The binder covers a patch of the MATH domain of Arabidopsis thaliana At3g58340, a MATH domain and coiled-coil domain-containing protein. This surface combines helical segments bearing glutamates, a largely polar strand, and neighboring loops, with leucines and a valine among the polar groups.

Target sequence: DKKFCWEIKNFSSLNSERCHSVPVVIGDCKWRLVAFPKGYKADYLSLYLEVADFKSLPSGWRRYVKFRACIVNQLSQELSVQQETQRWFDQNAPGWGFENMLLLTELNAKDGGFLVNGQVMIVAEV

The binder is a nanobody of 124 residues, whose variable loops are called CDR1, CDR2 and CDR3.

Starting sequence: EVQVVESGGGLVQPGGSLRLSCAASGFTSNTFINAMAWYRQAPGNQHERVAIIGKSGSALYRDSVKGRFTISRDNAKNTGYLQMNSLKSEDTAVYYCATRAVFRGPVIIPKYYWGQGTQVTVSS

Backbone model:
């Protein structure tokens, strides 16, 4: 298992539908986090794990992954939000995650601890 | 079915106090309230979070209410409270209780439950 941190700087100024982390090599393929800061299909931050270059993998590839993500409350650890799942990833489903990772009204709450100095902090374990 | 019910709103003069209550019920034994929060909305404004309290009592406050409002909770009763002191006209709003519930299991997924709101009016 590999643990890594993604700091999303200038979160409130993001205009794009999605953003993604720098890929991390795990088990001979590149994985990255993908976030939808304004939500994918709901009023939530959406967060997914994705095989970054899945088209370069051999046909029929599969990976079984336990994915744990934490949106860090930078002012109070117990108020952090964690979700965990385990899934097969393959060429038909190269990304999986949490459509409803954290309610945007909670994430954007002033003095709420998730958004500090314009930055949101995510810790993932794969 | 989960229900969240606020009470304790009303009309009060500036400098006065109110205590809001948030009663949450209908949770299964595999669910606990990870956080209880108070939000408020004045006409023409977006919802803003006023305070939140975690299961172990860790609390965060919006700066504009810090020192005047105190959030607390009784975990045995699944009830939260907002003690509002030194009230100002700017505190006039509908106050909503929100609970972040977590199901105990191999997948941790928060669910949010909202009350219907209780009106707080601060005026001379």
């Amino acid at each position: 298992d590999k643990k890594f941190c993604w700091e999303i700087k200038n979160f409130s100024s993001l205009n794009s539908e999605r953003c993604h982390s720098v890929p991390v090599v795990i088990g001979d393929c590149k994985w990255r986090l993908v976030a939808f800061p304004k939500g994918y299909k709901a009023d939530y931050l959406s967060l997914y794990l994705e095989v970054a270059d899945f088209k370069s993998l051999p046909s029929g590839w599969r990976r079984y992954v336990k994915f744990r993500a934490c949106i860090v409350n930078q002012l109070s650890q117990e108020l952090s939000v964690q979700q965990e799942t385990q899934r097969w990833f393959d060429q038909n489903a190269p990304g999986w995650g949490f459509e409803n990772m954290l309610l945007l009204t909670e994430l954007n709450a002033k003095d709420g601890g998730f958004l500090v100095n314009g930055q949101v902090m995510i810790v993932a374990e794969v | 079915e989960v229900q969240v019910v606020e009470s304790g709103g009303g009309l009060v003069q500036p400098g006065g106090s109110l205590r809001l209550s948030c009663a949450a019920s209908g949770f299964t034994s595999n669910t606990f309230i990870n956080a209880m929060a108070w939000y408020r909305q004045a006409p023409g404004n977006q919802h803003e979070r006023v305070a939140i309290i975690g299961k172990s009592g860790s609390a965060l406050y919006r700066d504009s209410v810090k020192g005047r409002f105190t959030i607390s909770r009784d975990n045995a009763k699944n009830t939260g409270y907002l003690q509002m002191n030194s009230l100002k006209s700017e505190d006039t709003a509908v106050y909503y209780c929100a609970t972040r519930a977590v199901f105990r299991g191999p997948v941790i997924i928060p669910k949010y439950y909202w009350g219907q709101g209780t009106q707080v009016t601060v005026s001379s």

All structures and binding effects described here are computed predictions, with none measured in a laboratory. Numbering runs sequentially along each chain and follows no antibody scheme. Each step mutates the best design so far and is compared with it.

## Step 1: I53M/P106N

Binder Ile53 in CDR2 only grazes target Leu79, and binder Pro106 in CDR3 only grazes target Glu84. In what direction, if any, would I53M/P106N move binding?

Downward, by prediction, so the starting design stays. Met53 remains marginal and Asn106 has no stable contact. Elsewhere, binder Arg49 gains a salt bridge to target Glu106 and binder Val107 meets target Arg68 and Gln82, while binder Arg62 leaves target Lys110. These contacts do not readily explain the decline, though removing proline may loosen CDR3.

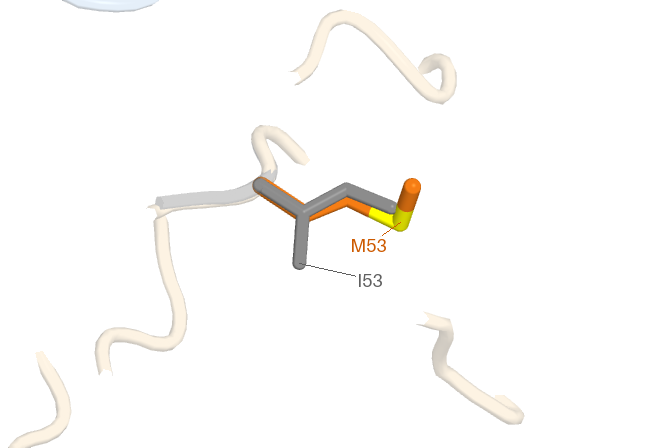
The I53M site, with no target residue near enough to draw; close-ups show the old side chain in gray, the new in orange and target residues in blue. Only one of the repeated predictions is pictured each time, with dashes for its possible hydrogen bonds; the description keeps to bonds found in a majority of the models.

## Step 2: S56K/S58A/V107D

In CDR2, Ser56 and Ser58 hydrogen-bond to target Glu78 through their backbones, while their hydroxyls bond to target Glu78 and Ser76, respectively. Val107 in CDR3 brushes target Glu84. Does S56K/S58A/V107D make this a better binder?

Yes, slightly better in the prediction, and all three mutations carry forward. Binder Asp107 forms a salt bridge with target Arg87 and a hydrogen bond with target Thr85. Lys56 and Ala58 keep the backbone bonds and lie against Glu78, and binder Lys55 adds another backbone bond. Better charge matching probably helps, although no single mutation can be credited.

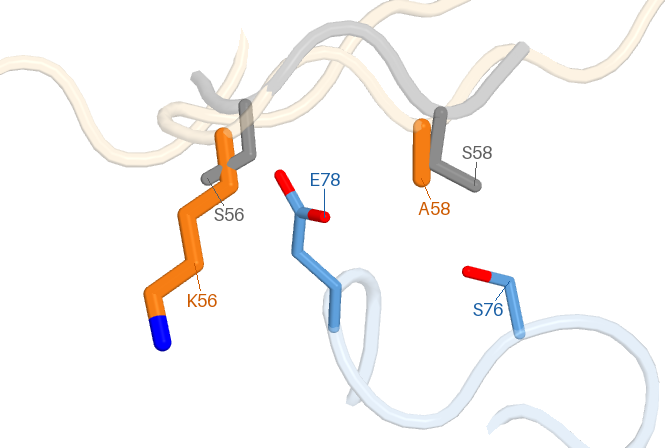
S58A and S56K beside target Ser76 and Glu78.

## Step 3: G57H/R100F/I109S

The backbone of binder Gly57 bonds to target Glu78. In CDR3, Arg100 bonds to the backbone of target Leu79, rests on target Val81 and pairs with target Glu106, while Ile109 skims target Gln83. Does G57H/R100F/I109S reduce the binder's hold?

Yes, the predicted hold is greatly reduced, and the mutations are dropped. The binder cannot be placed reliably, so its new contacts are unknown. Phenylalanine cannot supply arginine's polar bonds, and histidine may crowd the CDR2 turn.

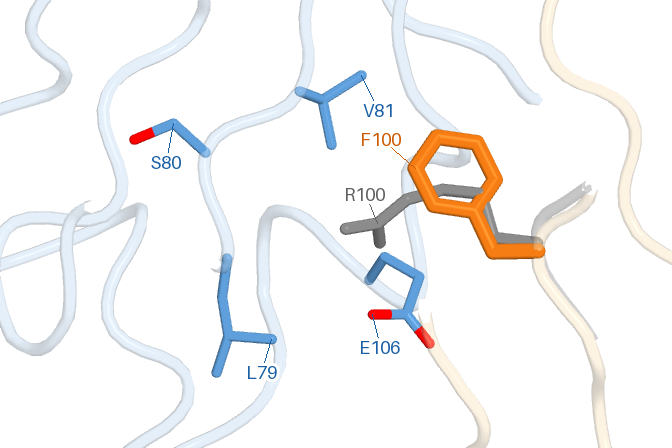
R100F with target Leu79, Ser80, Val81 and Glu106.

## Step 4: K56D/A58S/D107S

Binder Lys56 and Ala58 sit against target Glu78, and binder Asp107 engages target Thr85 and Arg87. Hypothetically, would K56D/A58S/D107S make binding worse or better?

Worse, as modelled, so the best design so far stands. Ser58 regains the bond to target Ser76, but Asp56 puts negative charge beside Glu78, and the backbones of binder Lys55 and Gly57 release that glutamate. Ser107 keeps the Thr85 bond without the salt bridge. Poorer charge matching in both loops is a plausible cause.

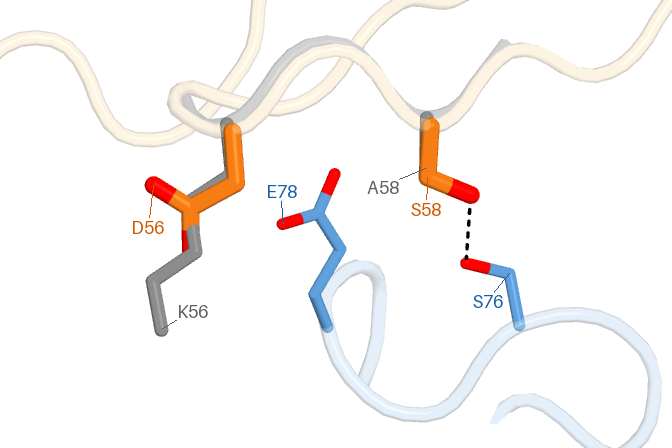
A58S and K56D near target Ser76 and Glu78.

## Step 5: K56L/R100H/I108R

Binder Lys56 contacts target Glu78, and binder Arg100 spans target Leu79, Val81 and Glu106. Ile108 in CDR3 leans on target Glu84, with a hydrogen bond between their backbones. Is binding enhanced by K56L/R100H/I108R?

No, computed binding is diminished, and the variant is set aside. Leu56 preserves the Glu78 contacts, but His100 retains only Val81. Arg108 lies along target Gln83 and Glu84, trading the Glu84 backbone bond for one to the backbone of target Gln82. Losing Arg100's polar bonds may contribute, even though binder Tyr39 now bonds to Glu106.

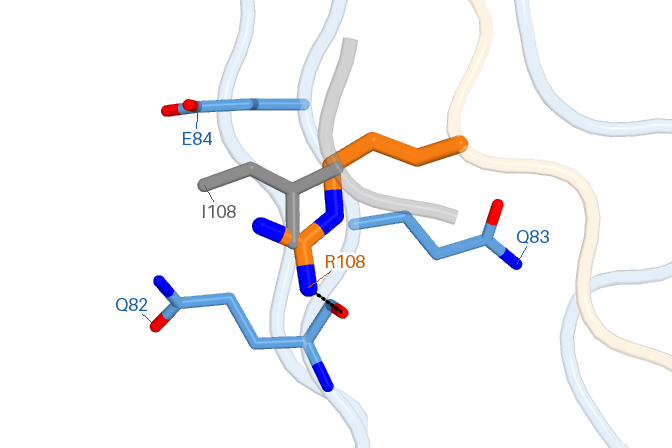
I108R alongside target Gln82, Gln83 and Glu84.

## Step 6: F32Y/K55N

Phe32 in CDR1 has no lasting target contact, and Lys55 in CDR2 offers its backbone to target Glu78. How does F32Y/K55N bind compared with the best design so far?

It is predicted to bind slightly more tightly, and both mutations are kept. Tyr32 still makes no lasting contact and Asn55 makes the same backbone bond, so the contacts leave this small gain unexplained.

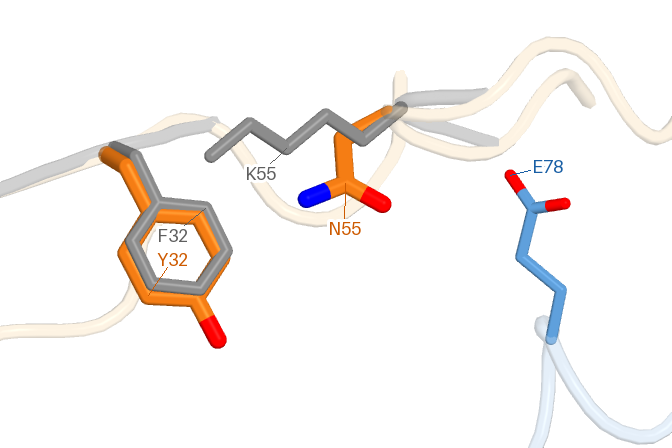
K55N and F32Y, shown with target Glu78.

## Step 7: K56N/G57Y/R100I

Binder Lys56 and Gly57 help cradle target Glu78, while binder Arg100 reaches target Leu79, Val81 and Glu106. Which way, if at all, would K56N/G57Y/R100I move binding?

Sharply downward, in the prediction, and nothing is kept. No trustworthy arrangement of the complex emerges. As in step 3, a ring replaces glycine and a hydrophobic residue replaces arginine; either change, or both, could be responsible.

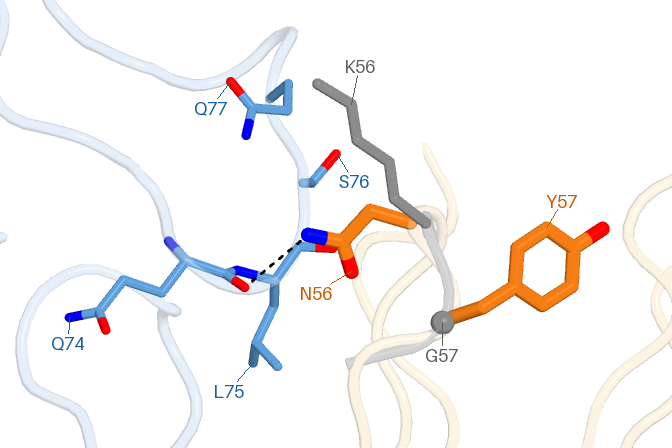
K56N and G57Y, with the old binder laid onto the new pose, near target Gln74, Leu75, Ser76 and Gln77.

## Step 8: I109S

Binder Ile109 makes only glancing contact with target Gln83. Does I109S alone make a better binder?

No, expected binding is about the same, and isoleucine stays. Ser109 touches Gln83 just as lightly, although some contacts shift elsewhere, including loss of the bond from binder Arg100 to target Leu79. This side chain seems to matter little, which points to G57H, R100F or both in step 3.

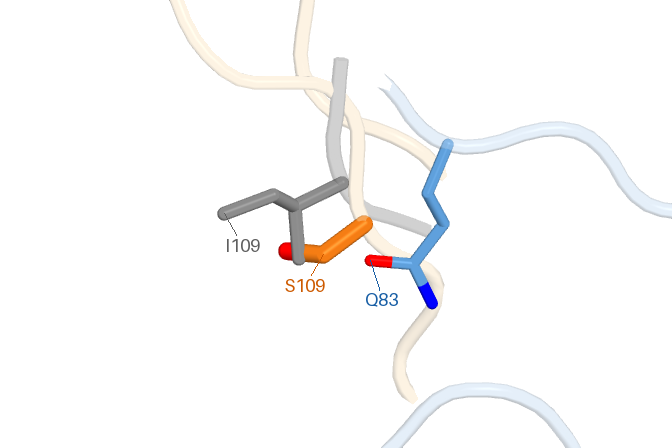
I109S next to target Gln83.

## Step 9: K56S/A58S/D107V

Binder Lys56 and Ala58 rest on target Glu78, and binder Asp107 bonds to target Thr85. Does restoring the starting residues with K56S/A58S/D107V loosen the hold?

Yes, the modelled hold is reduced, and the reversal is discarded. The serines recover their hydroxyl bonds, but binder Asn55 and Gly57 lose their backbone bonds to Glu78. Val107 gives up Thr85 and merely brushes target Glu84. This agrees with step 2 and suggests that the hydroxyl bonds do not repay those losses.

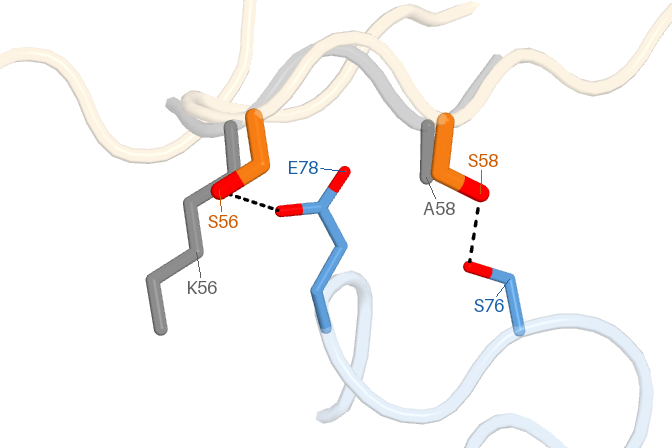
A58S and K56S with target Ser76 and Glu78.

## Step 10: N55D

Binder Asn55 bonds to target Glu78 through its backbone. Would N55D make binding worse or better?

Neither, to judge by the prediction, so asparagine remains. Asp55 keeps the backbone bond despite bringing a like charge near Glu78. A contact made through the backbone may explain why this position accepts quite different side chains.

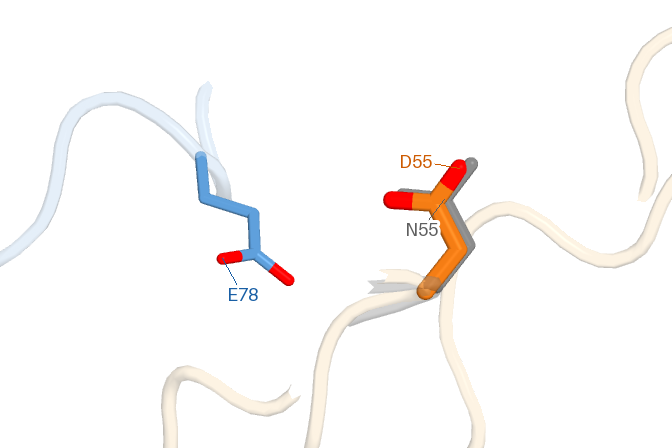
N55D beside target Glu78.

## Step 11: P110V

Pro110 in CDR3 rests against target Gln83. Is binding enhanced by P110V?

Yes, predicted binding is enhanced, and the mutation carries forward. Val110 keeps that contact, adds one with target Val81 and forms a backbone hydrogen bond to Gln83. Binder Arg100 also settles against target Glu106. Proline lacks a backbone NH, so valine probably helps by supplying that donor along with a branched hydrophobic side chain.

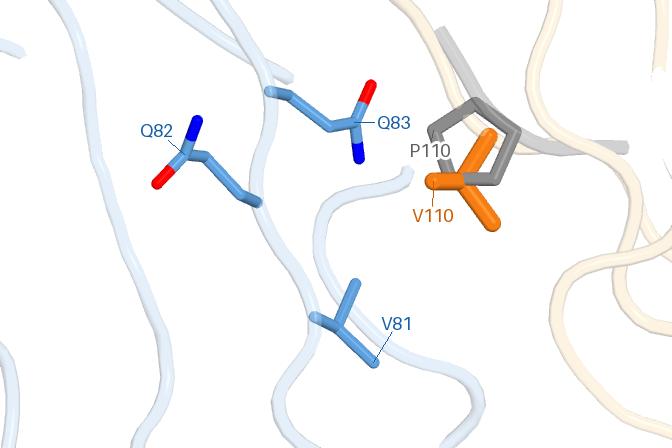
P110V with target Val81, Gln82 and Gln83.

## Step 12: N34S/I108H/Y112V

Asn34 in CDR1 skims target Glu78 and Ser80, and binder Ile108 lies on target Glu84. Tyr112 in CDR3 contacts target Tyr44, Leu103 and Glu106, hydrogen-bonding to the glutamate. How does N34S/I108H/Y112V compare with the best design so far?

It is computed to bind about as well, and is not adopted. Ser34 has no stable contact, His108 keeps the backbone bond, and Val112 hardly reaches Glu106. Binder Asp107 gains a bond to the backbone of target Gln86. Either the tyrosine contributes less than its contacts suggest, or other changes compensate.

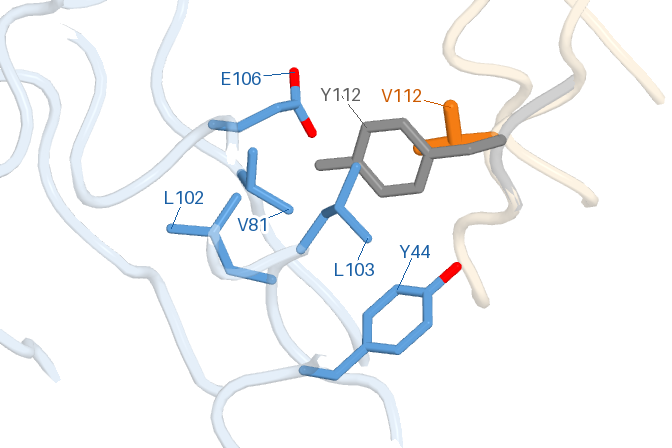
Y112V among target Tyr44, Val81, Leu102, Leu103 and Glu106.

## Step 13: I108N

Binder Ile108 leans on target Glu84 and pairs with its backbone. In what direction, if any, would I108N move binding?

Predicted binding essentially stays put, and isoleucine is retained. Asn108 preserves both contacts, while binder Asp107 again bonds to target Gln86 and framework Arg49 and Arg62 lose contacts. Backbone pairing likely matters more here than side-chain identity.

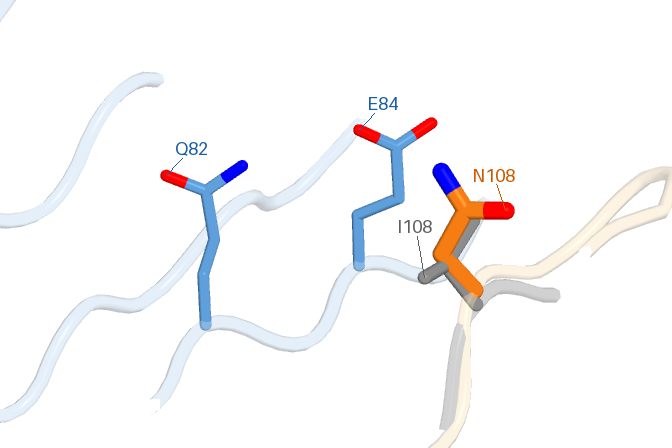
I108N near target Gln82 and Glu84.

## Step 14: I52L/A58Y/Y112K

In CDR2, Ile52 touches target Leu79 and Ala58 touches target Glu78. Binder Tyr112 meets target Tyr44, Leu103 and Glu106. Does I52L/A58Y/Y112K make a better binder?

No, a slightly worse one by prediction, and it is not kept. Leu52 still touches Leu79, and Tyr58 spreads across target Leu75, Ser76, Glu78 and Leu79. Lys112 forms a salt bridge with Glu106 but leaves Tyr44 and Leu103, while binder Arg49 loses target Glu106, Ala109 and Gly112. The lysine may compete with that arginine, offsetting the added packing.

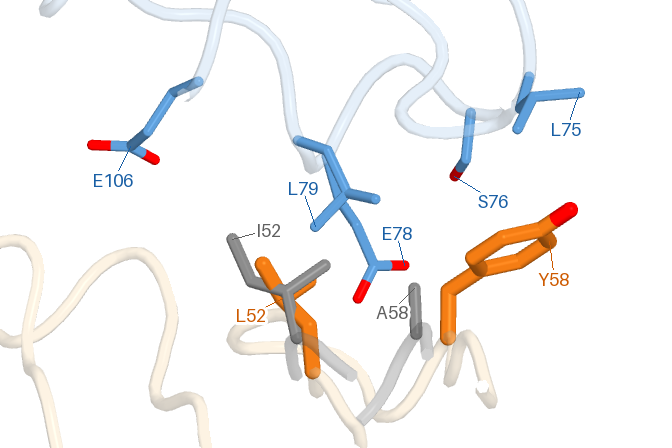
A58Y and I52L with target Leu75, Ser76, Glu78, Leu79 and Glu106.

## The best design and what the target wants

The best design overall comes from step 11 and carries F32Y/K55N/S56K/S58A/V107D/P110V. It is predicted to bind far better than the start, with a confidently modelled interface.

Final sequence: EVQVVESGGGLVQPGGSLRLSCAASGFTSNTYINAMAWYRQAPGNQHERVAIIGNKGAALYRDSVKGRFTISRDNAKNTGYLQMNSLKSEDTAVYYCATRAVFRGPDIIVKYYWGQGTQVTVSS

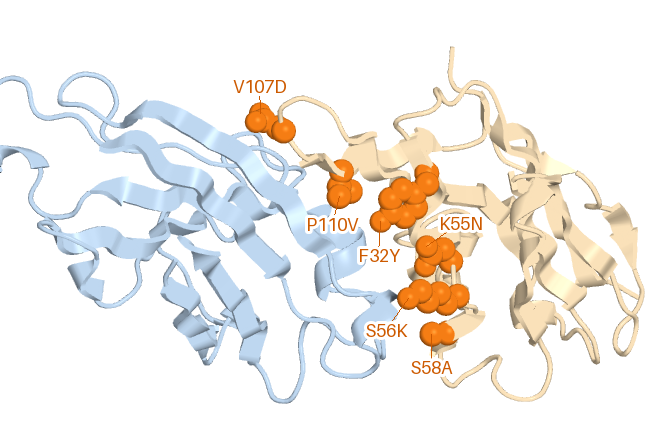
The whole final complex, with the target pale blue, the binder pale orange and side chains that differ from the start as orange spheres.

The predictions favor a CDR2 whose backbone at positions 55 to 58 surrounds target Glu78, with Lys56, Gly57 and Ala58 in the turn and binder Ile52 and Leu60 covering target Leu79. In CDR3, they favor Arg100 facing target Glu106, Asp107 facing target Thr85 and Arg87, and backbone pairing between position 108 and target Glu84. Binder Val110, offering a backbone NH and a compact hydrophobic side chain, gives the only gain traced to a single mutation. Binder positions 55, 108 and 109 tolerate some variety.

The predictions disfavor proline at binder position 110. They also disfavor combinations that replace Arg100, put a bulky residue at 57, or remove Lys56, Ala58 and Asp107 together, although the individual costs within those combinations remain uncertain.